# Binder mutations against an antibiotic biosynthesis monooxygenase

A proline, the first of a consecutive pair, sits in a loop at the heart of this site, with a helix to one side and a strand to the other. The target is an antibiotic biosynthesis monooxygenase from Gammaproteobacteria, and the binder is a helical minibinder of 72 residues. All structures and effects on binding described here are computed, not measured.

Target sequence: MNDTMQHHHVTLIPRGNKVTETYELLLQCAKQVSLKKNENGPISWCASYDENKKHFFVDALFPSQEAVEFHQKNLKPILENASELITAPPETIVRHVFSTAP

Starting binder: SQFRGLTPEEEQFLYNLLFNLLYFGNAEWVADSMTPEQIEVIVRIIREQFPRMTPDQREATLEFLREVERRQ

The two are predicted to dock like this:
């Protein structure tokens, strides 16, 4: 079994006139993650914004691949129209976590 | 790792493809974001790794491959 904790760093680039709508989409995602908190999904999930680059980032920590798969299914209905808001499918960088601290 | 025989860069590329297909379900959009050279590379990787994919990943990947074929 090689199922280890994963960190996902996601970059989303909004279309020039869709910054507010992309922000609102990510708030909706956060609400949905919170609703399922006691069932499955990430240990932590945060979204941030770089005002200079006009890029959004999501950083999430998953305890297992099962949690990743749950999260994908959980958010899919919310994300179906994302192509109208962001310039391209997001870039996700996956790293296996070797240490955490409180 | 779910996959075998990939460089770290190839593995990230495959995960990124699969995540976008599974999160968004929009193979046309995903293919539009890629160069012909990137498509050539990922199609080779998909064929090599297909037996190691989950059923949901396989279904999403087949939709993607169909879209690539349509663009011929």
């Amino acid at each position: 079994m090689n199922d280890t904790m994963q960190h996902h760093h996601v970059t989303l680039i909004p279309r020039g006139n869709k910054v507010t709508e992309t922000y609102e989409l990510l708030l909706q995602c956060a609400k949905q993650v919170s609703l399922k908190k006691n069932e499955n999904g990430p240990i932590s999930w945060c979204a941030s914004y770089d005002e200079n680059k006009k890029h959004f980032f999501v950083d999430a920590l998953f305890p297992s691949q099962e949690a990743v798969e749950f999260h994908q299914k959980n958010l899919k209905p919310i994300l179906e129209n994302a192509s109208e808001l962001i310039t391209a499918p997001p870039e996700t960088i996956v790293r296996h976590v070797f240490s955490t601290a409180p | 790792s779910q996959f075998r025989g990939l460089t770290p860069e190839e593995e990230q590329f495959l995960y990124n493809l699969l995540f976008n297909l599974l999160y968004f379900g929009n193979a046309e959009w995903v293919a539009d974001s890629m160069t012909p050279e990137q498509i050539e590379v990922i199609v080779r990787i998909i064929r090599e790794q297909f037996p190691r994919m989950t059923p949901d990943q396989r279904e999403a990947t087949l939709e993607f491959l169909r879209e690539v074929e349509r663009r011929q």

At the start, the binder's first helix offers Q12, N16 and N20 as hydrogen-bond partners to the backbone of target V94, T92 and P90. Binder F19, Y23 and F24 add aromatic contacts, while W29 and S33 on the second helix meet that central proline, target P89. Mutations always refer to the binder.

## F24N

Modelling F24N suggests much poorer binding than with the starting design. The phenylalanine on the first helix rests against target L79, A82 and P90, whereas asparagine reaches only P90. A small polar amide probably cannot cover this nonpolar patch, and F24 stays.

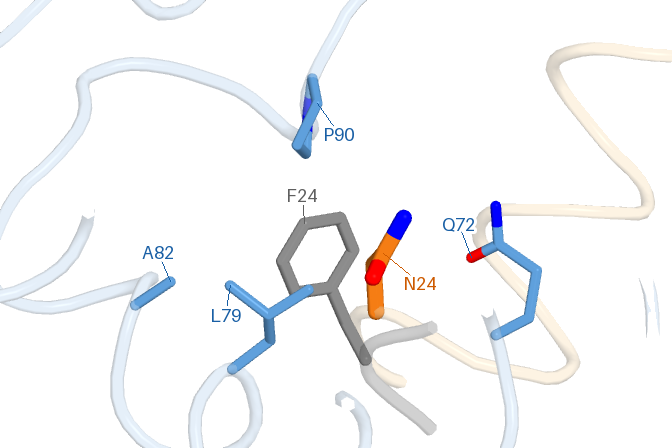
F24N near target Q72, L79, A82 and P90, with the old side chain gray, the new one orange and target residues blue. Throughout, dashed lines are the polar contacts of just the one model drawn; some don't hold up in repeat predictions, and the text doesn't count them.

## Q12E/N20Q

The complex with Q12E/N20Q is predicted to be looser than the starting one. Glutamate cannot donate the hydrogen bond that binder Q12 gives the backbone of target V94, and it finds no steady contact. Binder Q20 still bonds to the backbone of target P90 and adds that of P89. Position 12 is therefore the likelier cause, though the pair is not separated.

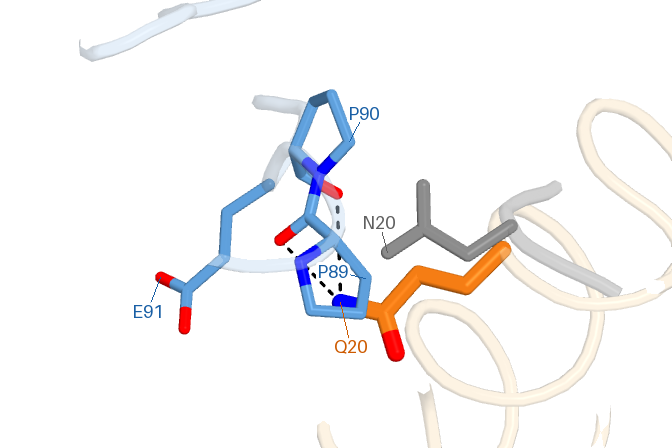
N20Q beside target P89, P90 and E91.

## L22G/Q38E

The L22G/Q38E variant is expected to bind more strongly than the starting design. Glycine gives up most of the leucine's contact with target Q72, and position 38, on the third helix, has no steady contact in either form. Elsewhere, binder Y15 gains target V94 and binder T54 hydrogen-bonds to target E69, so removing bulk may let the binder settle differently. Both mutations carry forward.

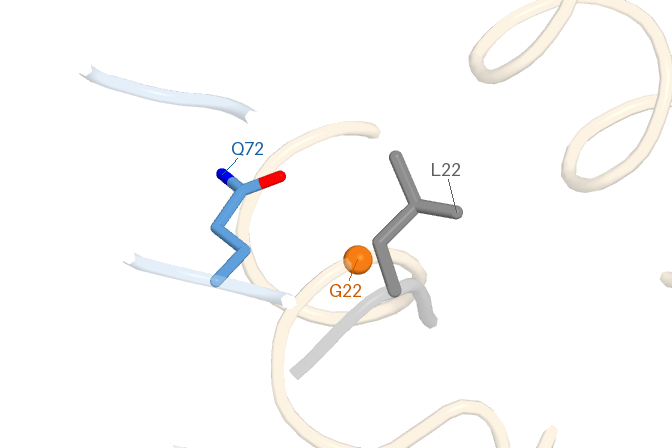
L22G beside target Q72.

## G22H/D56E

G22H/D56E is predicted to lose much affinity relative to the best design so far. The histidine makes new hydrogen bonds with target Q72 and K76, but neighboring binder Y23 loses target H71. On the fourth helix, E56 lacks the aspartate's salt bridge to target K73. Either loss could outweigh the added bonds.

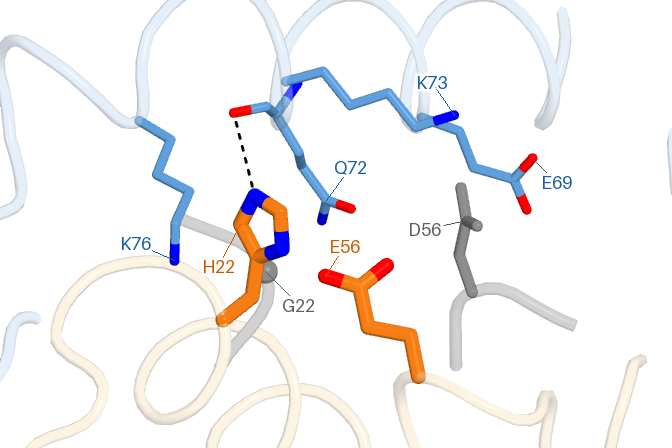
G22H and D56E with target E69, Q72, K73 and K76.

## N20G

With N20G, computed binding worsens. Binder N20 lies against target P89 and hydrogen-bonds to the backbone of P90, and glycine does neither. No other contact changes, which points to the asparagine itself, although glycine may also weaken the first helix.

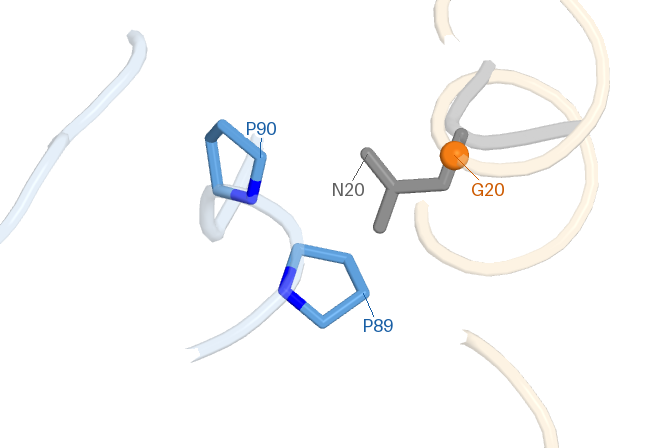
N20G beside target P89 and P90.

## D56T/T61V

The predicted effect of D56T/T61V on binding is favorable. Binder D56 pairs with target K73 but also sits near the like charge of target E69. Neutral threonine gives up the salt bridge and nestles against E69, plausibly relieving repulsion. Position 61 has no steady target contact, though valine could help through the binder's fold. Both mutations join the best design so far.

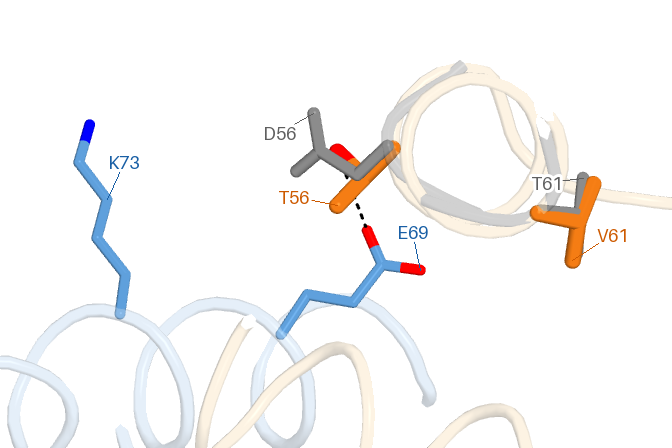
D56T and T61V with target E69 and K73.

## S1T/Q57R

Modelling S1T/Q57R suggests poorer binding. Old and new residues alike only graze the target, at H96 for binder position 1 and at Q65 and E69 for position 57. Arginine forms no salt bridge with that glutamate, and binder T54 and T56 lose their close fit against it, which may account for the decline.

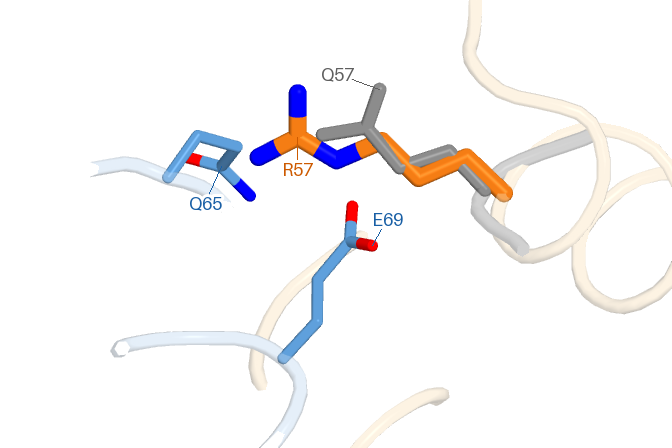
Q57R near target Q65 and E69.

## G22L/T54S

The complex with G22L/T54S is predicted to be looser than with the best design so far. Leucine regains its contact with target Q72. In the loop before the binder's fourth helix, serine keeps neither the threonine's hydrogen bond nor its snug contact with target E69, and binder T56 loses E69 too. The threonine's methyl group may help position its hydroxyl, but the leucine could also be responsible.

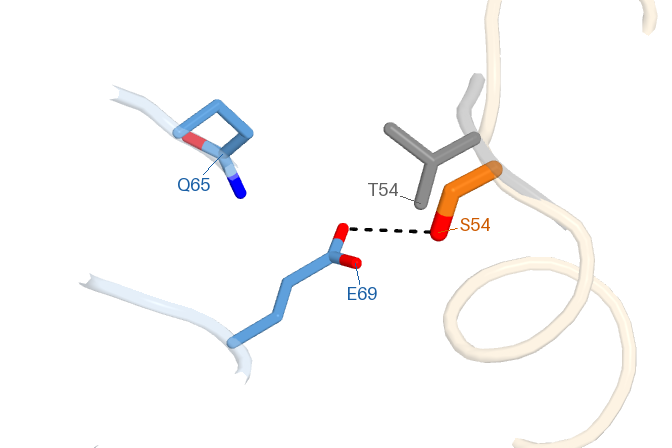
T54S near target Q65 and E69.

## W29Y/Q57F

The W29Y/Q57F variant is expected to bind far more weakly, and its placement on the target is too uncertain to assign contacts. Binder W29 spans target A82, S83, I86, A88 and P89, while binder Q57 is peripheral. Tyrosine's smaller ring may not fill that broad, mostly nonpolar surface, although Q57F cannot be excluded.

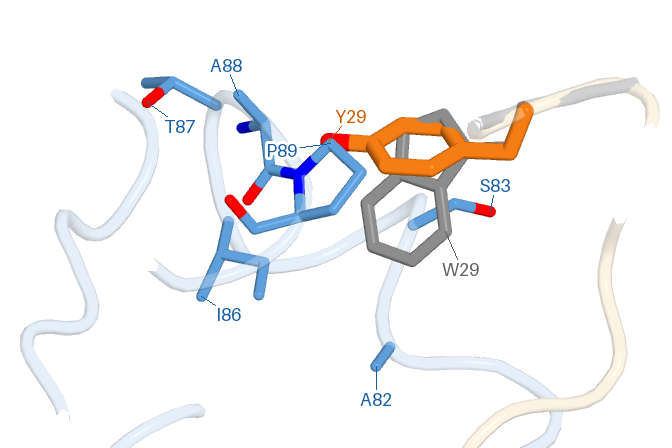
W29Y, laid onto the earlier design's pose, with target A82, S83, I86, T87, A88 and P89.

## Q12K/Y23K

Q12K/Y23K is predicted to lose much affinity. Binder K12 trades the hydrogen bond to the backbone of target V94 for a salt bridge with target E91. Binder Y23 hydrogen-bonds to target H71 and lies against H71, Q72 and L79, of which lysine retains only L79. The new charge pair apparently cannot make up for these losses.

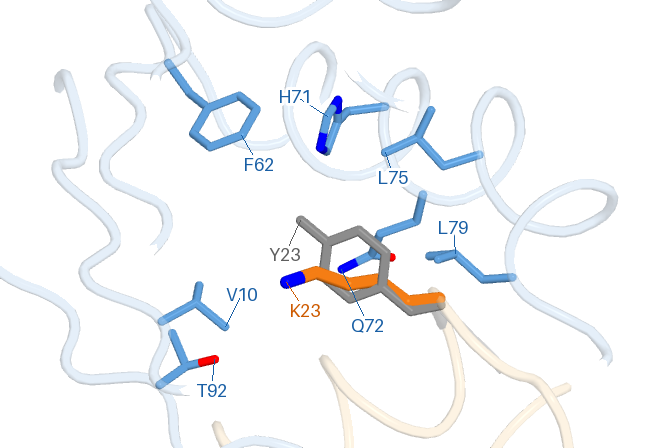
Y23K among target V10, F62, H71, Q72, L75, L79 and T92.

## L21I/Y23F

With L21I/Y23F, computed binding holds about level. Binder F23 cannot hydrogen-bond to target H71, but its ring stays against H71, Q72 and L79 and adds L75. Position 21 only brushes target K76 in either form. The ring seems to matter more than the hydroxyl, and the best design so far is unchanged.

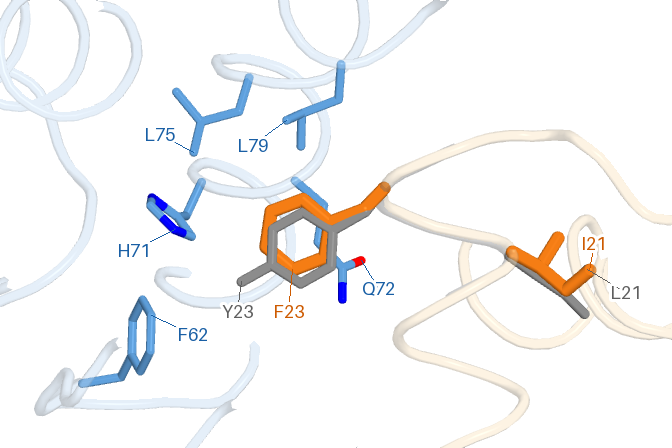
Y23F and L21I with target F62, H71, Q72, L75 and L79.

## G22L/R52N

The predicted effect of G22L/R52N on binding is unfavorable. Binder position 52, on the third helix, loses only a faint contact with target M1. Leucine again meets target Q72, and binder T56 again loses target E69. This repetition suggests that bulk at position 22 shifts the binder, though G22L is never tested alone.

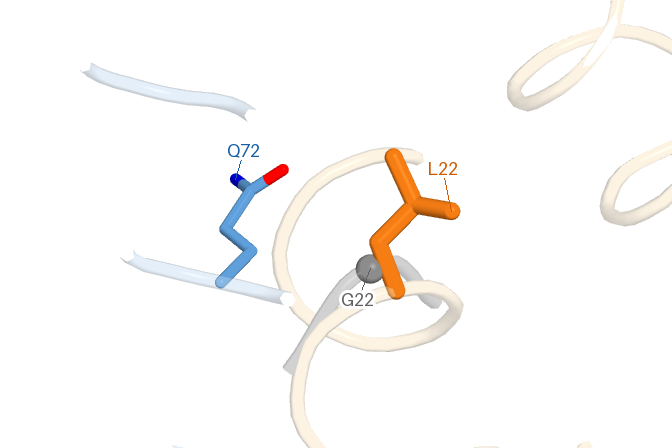
G22L beside target Q72.

## Y15H/L21I

Modelling Y15H/L21I suggests essentially unchanged binding, and neither mutation is kept. Histidine on the binder's first helix lies against target V94 as tyrosine does, so either flat ring appears adequate. Binder I21 remains at the fringe, near target K76.

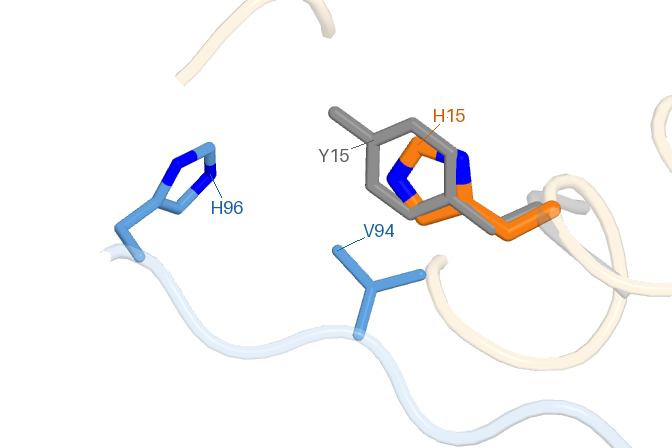
Y15H beside target V94 and H96.

## S1A/L21Y

The complex with S1A/L21Y is predicted to be far looser. The binder's first residue skims target N2 instead of H96, position 21 still hardly reaches target K76, and binder Q2 loses target M1. These small changes do not explain so large a drop.

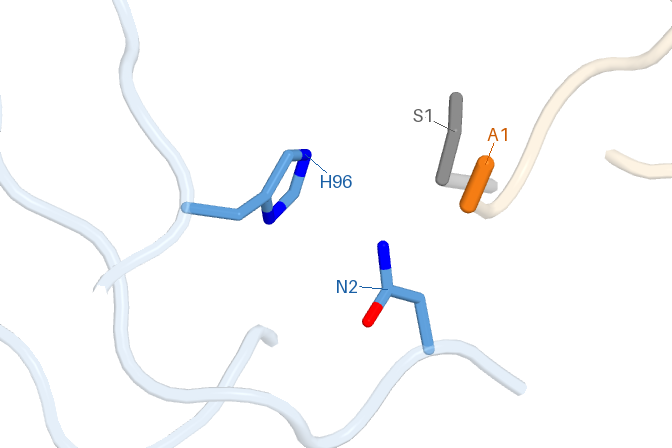
S1A near target N2 and H96.

## Q12L/Y23N

The Q12L/Y23N variant is expected to bind far more weakly. Binder L12 touches target I93 but cannot hydrogen-bond to the backbone of V94. Binder N23 loses target H71 and makes only glancing contact with Q72, K76 and L79, probably because it is too short and polar to replace a ring. The two costs cannot be separated.

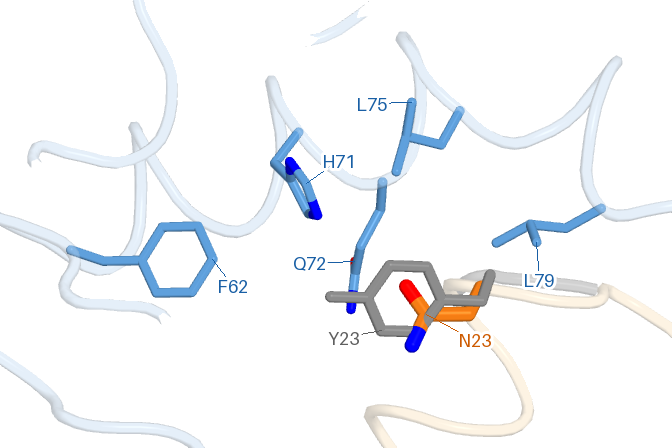
Y23N with target F62, H71, Q72, L75 and L79.

## Y23K/S33E

Y23K/S33E is predicted to lose much affinity. Binder K23 reaches target Q72 and L79 but not H71. On the second helix, E33 keeps the serine's contact with target P89 and adds A88. A charge against these nonpolar residues may hurt, but a second large drop with Y23K makes the lysine the stronger suspect.

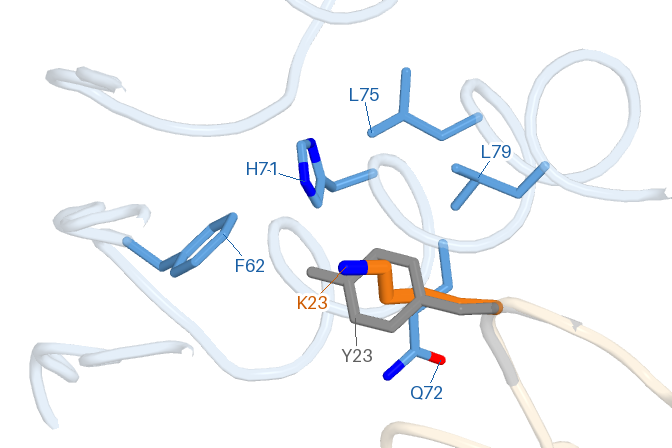
Y23K with target F62, H71, Q72, L75 and L79.

## Y23L

With Y23L alone, computed binding worsens. Leucine contacts target Q72, L75 and L79 but loses H71 entirely. Phenylalanine also lacks the hydroxyl yet still reaches H71 in a design that holds level, so this position seems to need the length and flat face of a ring as well as nonpolar character.

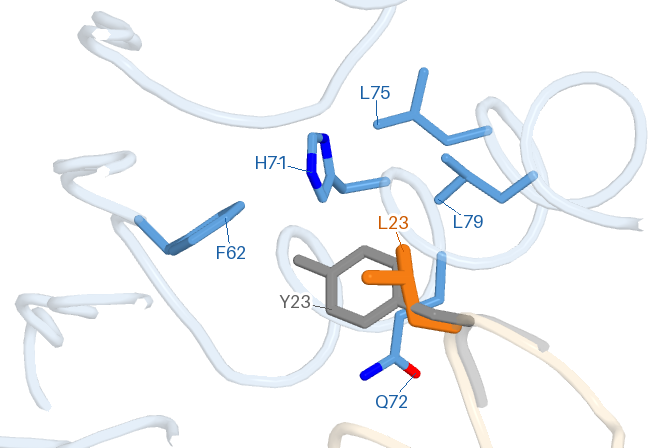
Y23L with target F62, H71, Q72, L75 and L79.

## F19N

The predicted effect of F19N on binding is favorable. Binder F19, on the first helix, lies against target H8, V68, T92 and V94. Asparagine gives up these contacts and hydrogen-bonds to target Q72. The surroundings are partly polar and may suit a compact amide better than a bulky ring. This single mutation carries forward.

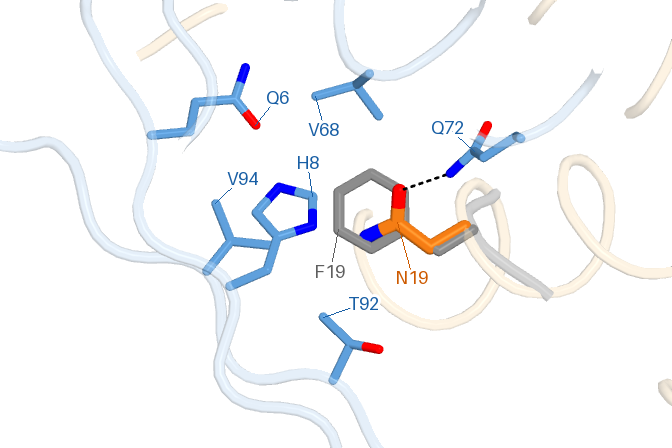
F19N among target Q6, H8, V68, Q72, T92 and V94.

## G5E

Modelling G5E suggests about the same binding as the best design so far. Position 5 lies in the binder's opening loop, where neither residue contacts the target steadily, so the added charge probably faces solvent. The glycine stays.

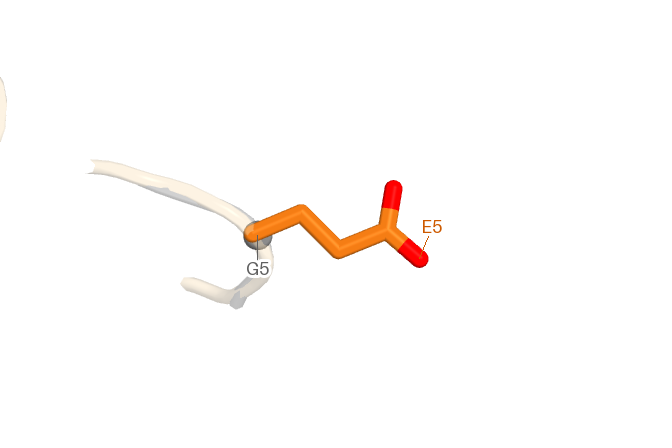
G5E, with no target residue close enough to draw.

## The best design overall

The best design carries F19N/L22G/Q38E/D56T/T61V. It is predicted to bind far better than the starting design, and its interface is modelled with confidence.

Final binder: SQFRGLTPEEEQFLYNLLNNLGYFGNAEWVADSMTPEEIEVIVRIIREQFPRMTPTQREAVLEFLREVERRQ

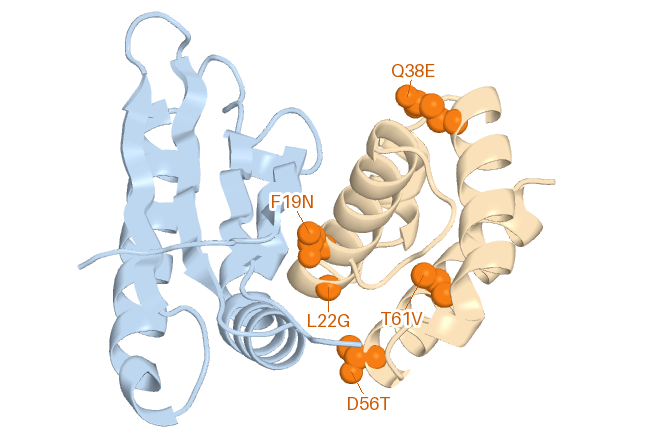
The final complex, with the target pale blue, the binder pale orange and side chains that differ from the start as orange spheres.

## What this target wants

The predictions favor large rings over the target's nonpolar surface: tyrosine or phenylalanine at binder position 23 against target H71 and L79, phenylalanine at 24 against target L79, A82 and P90, and probably tryptophan at 29 across the target's A82 to P89 stretch. At binder position 15, tyrosine or histidine can cover target V94.

The target's exposed backbone at V94, T92 and P90 is met by amides at binder positions 12, 16 and 20, with the clearest evidence for N20. Asparagine is favored over phenylalanine at binder position 19, where it bonds to target Q72. Glycine at binder 22 and threonines at 54 and 56, facing target E69, are also favored, though that evidence comes from paired mutations.

The predictions argue against replacing the ring at binder position 23 with lysine, asparagine or leucine, putting asparagine at 24, or removing the side chain at 20. More tentatively, they discourage bulk at 22, an acid at 56, and trading the backbone hydrogen bond of binder Q12 for a salt bridge or a nonpolar contact.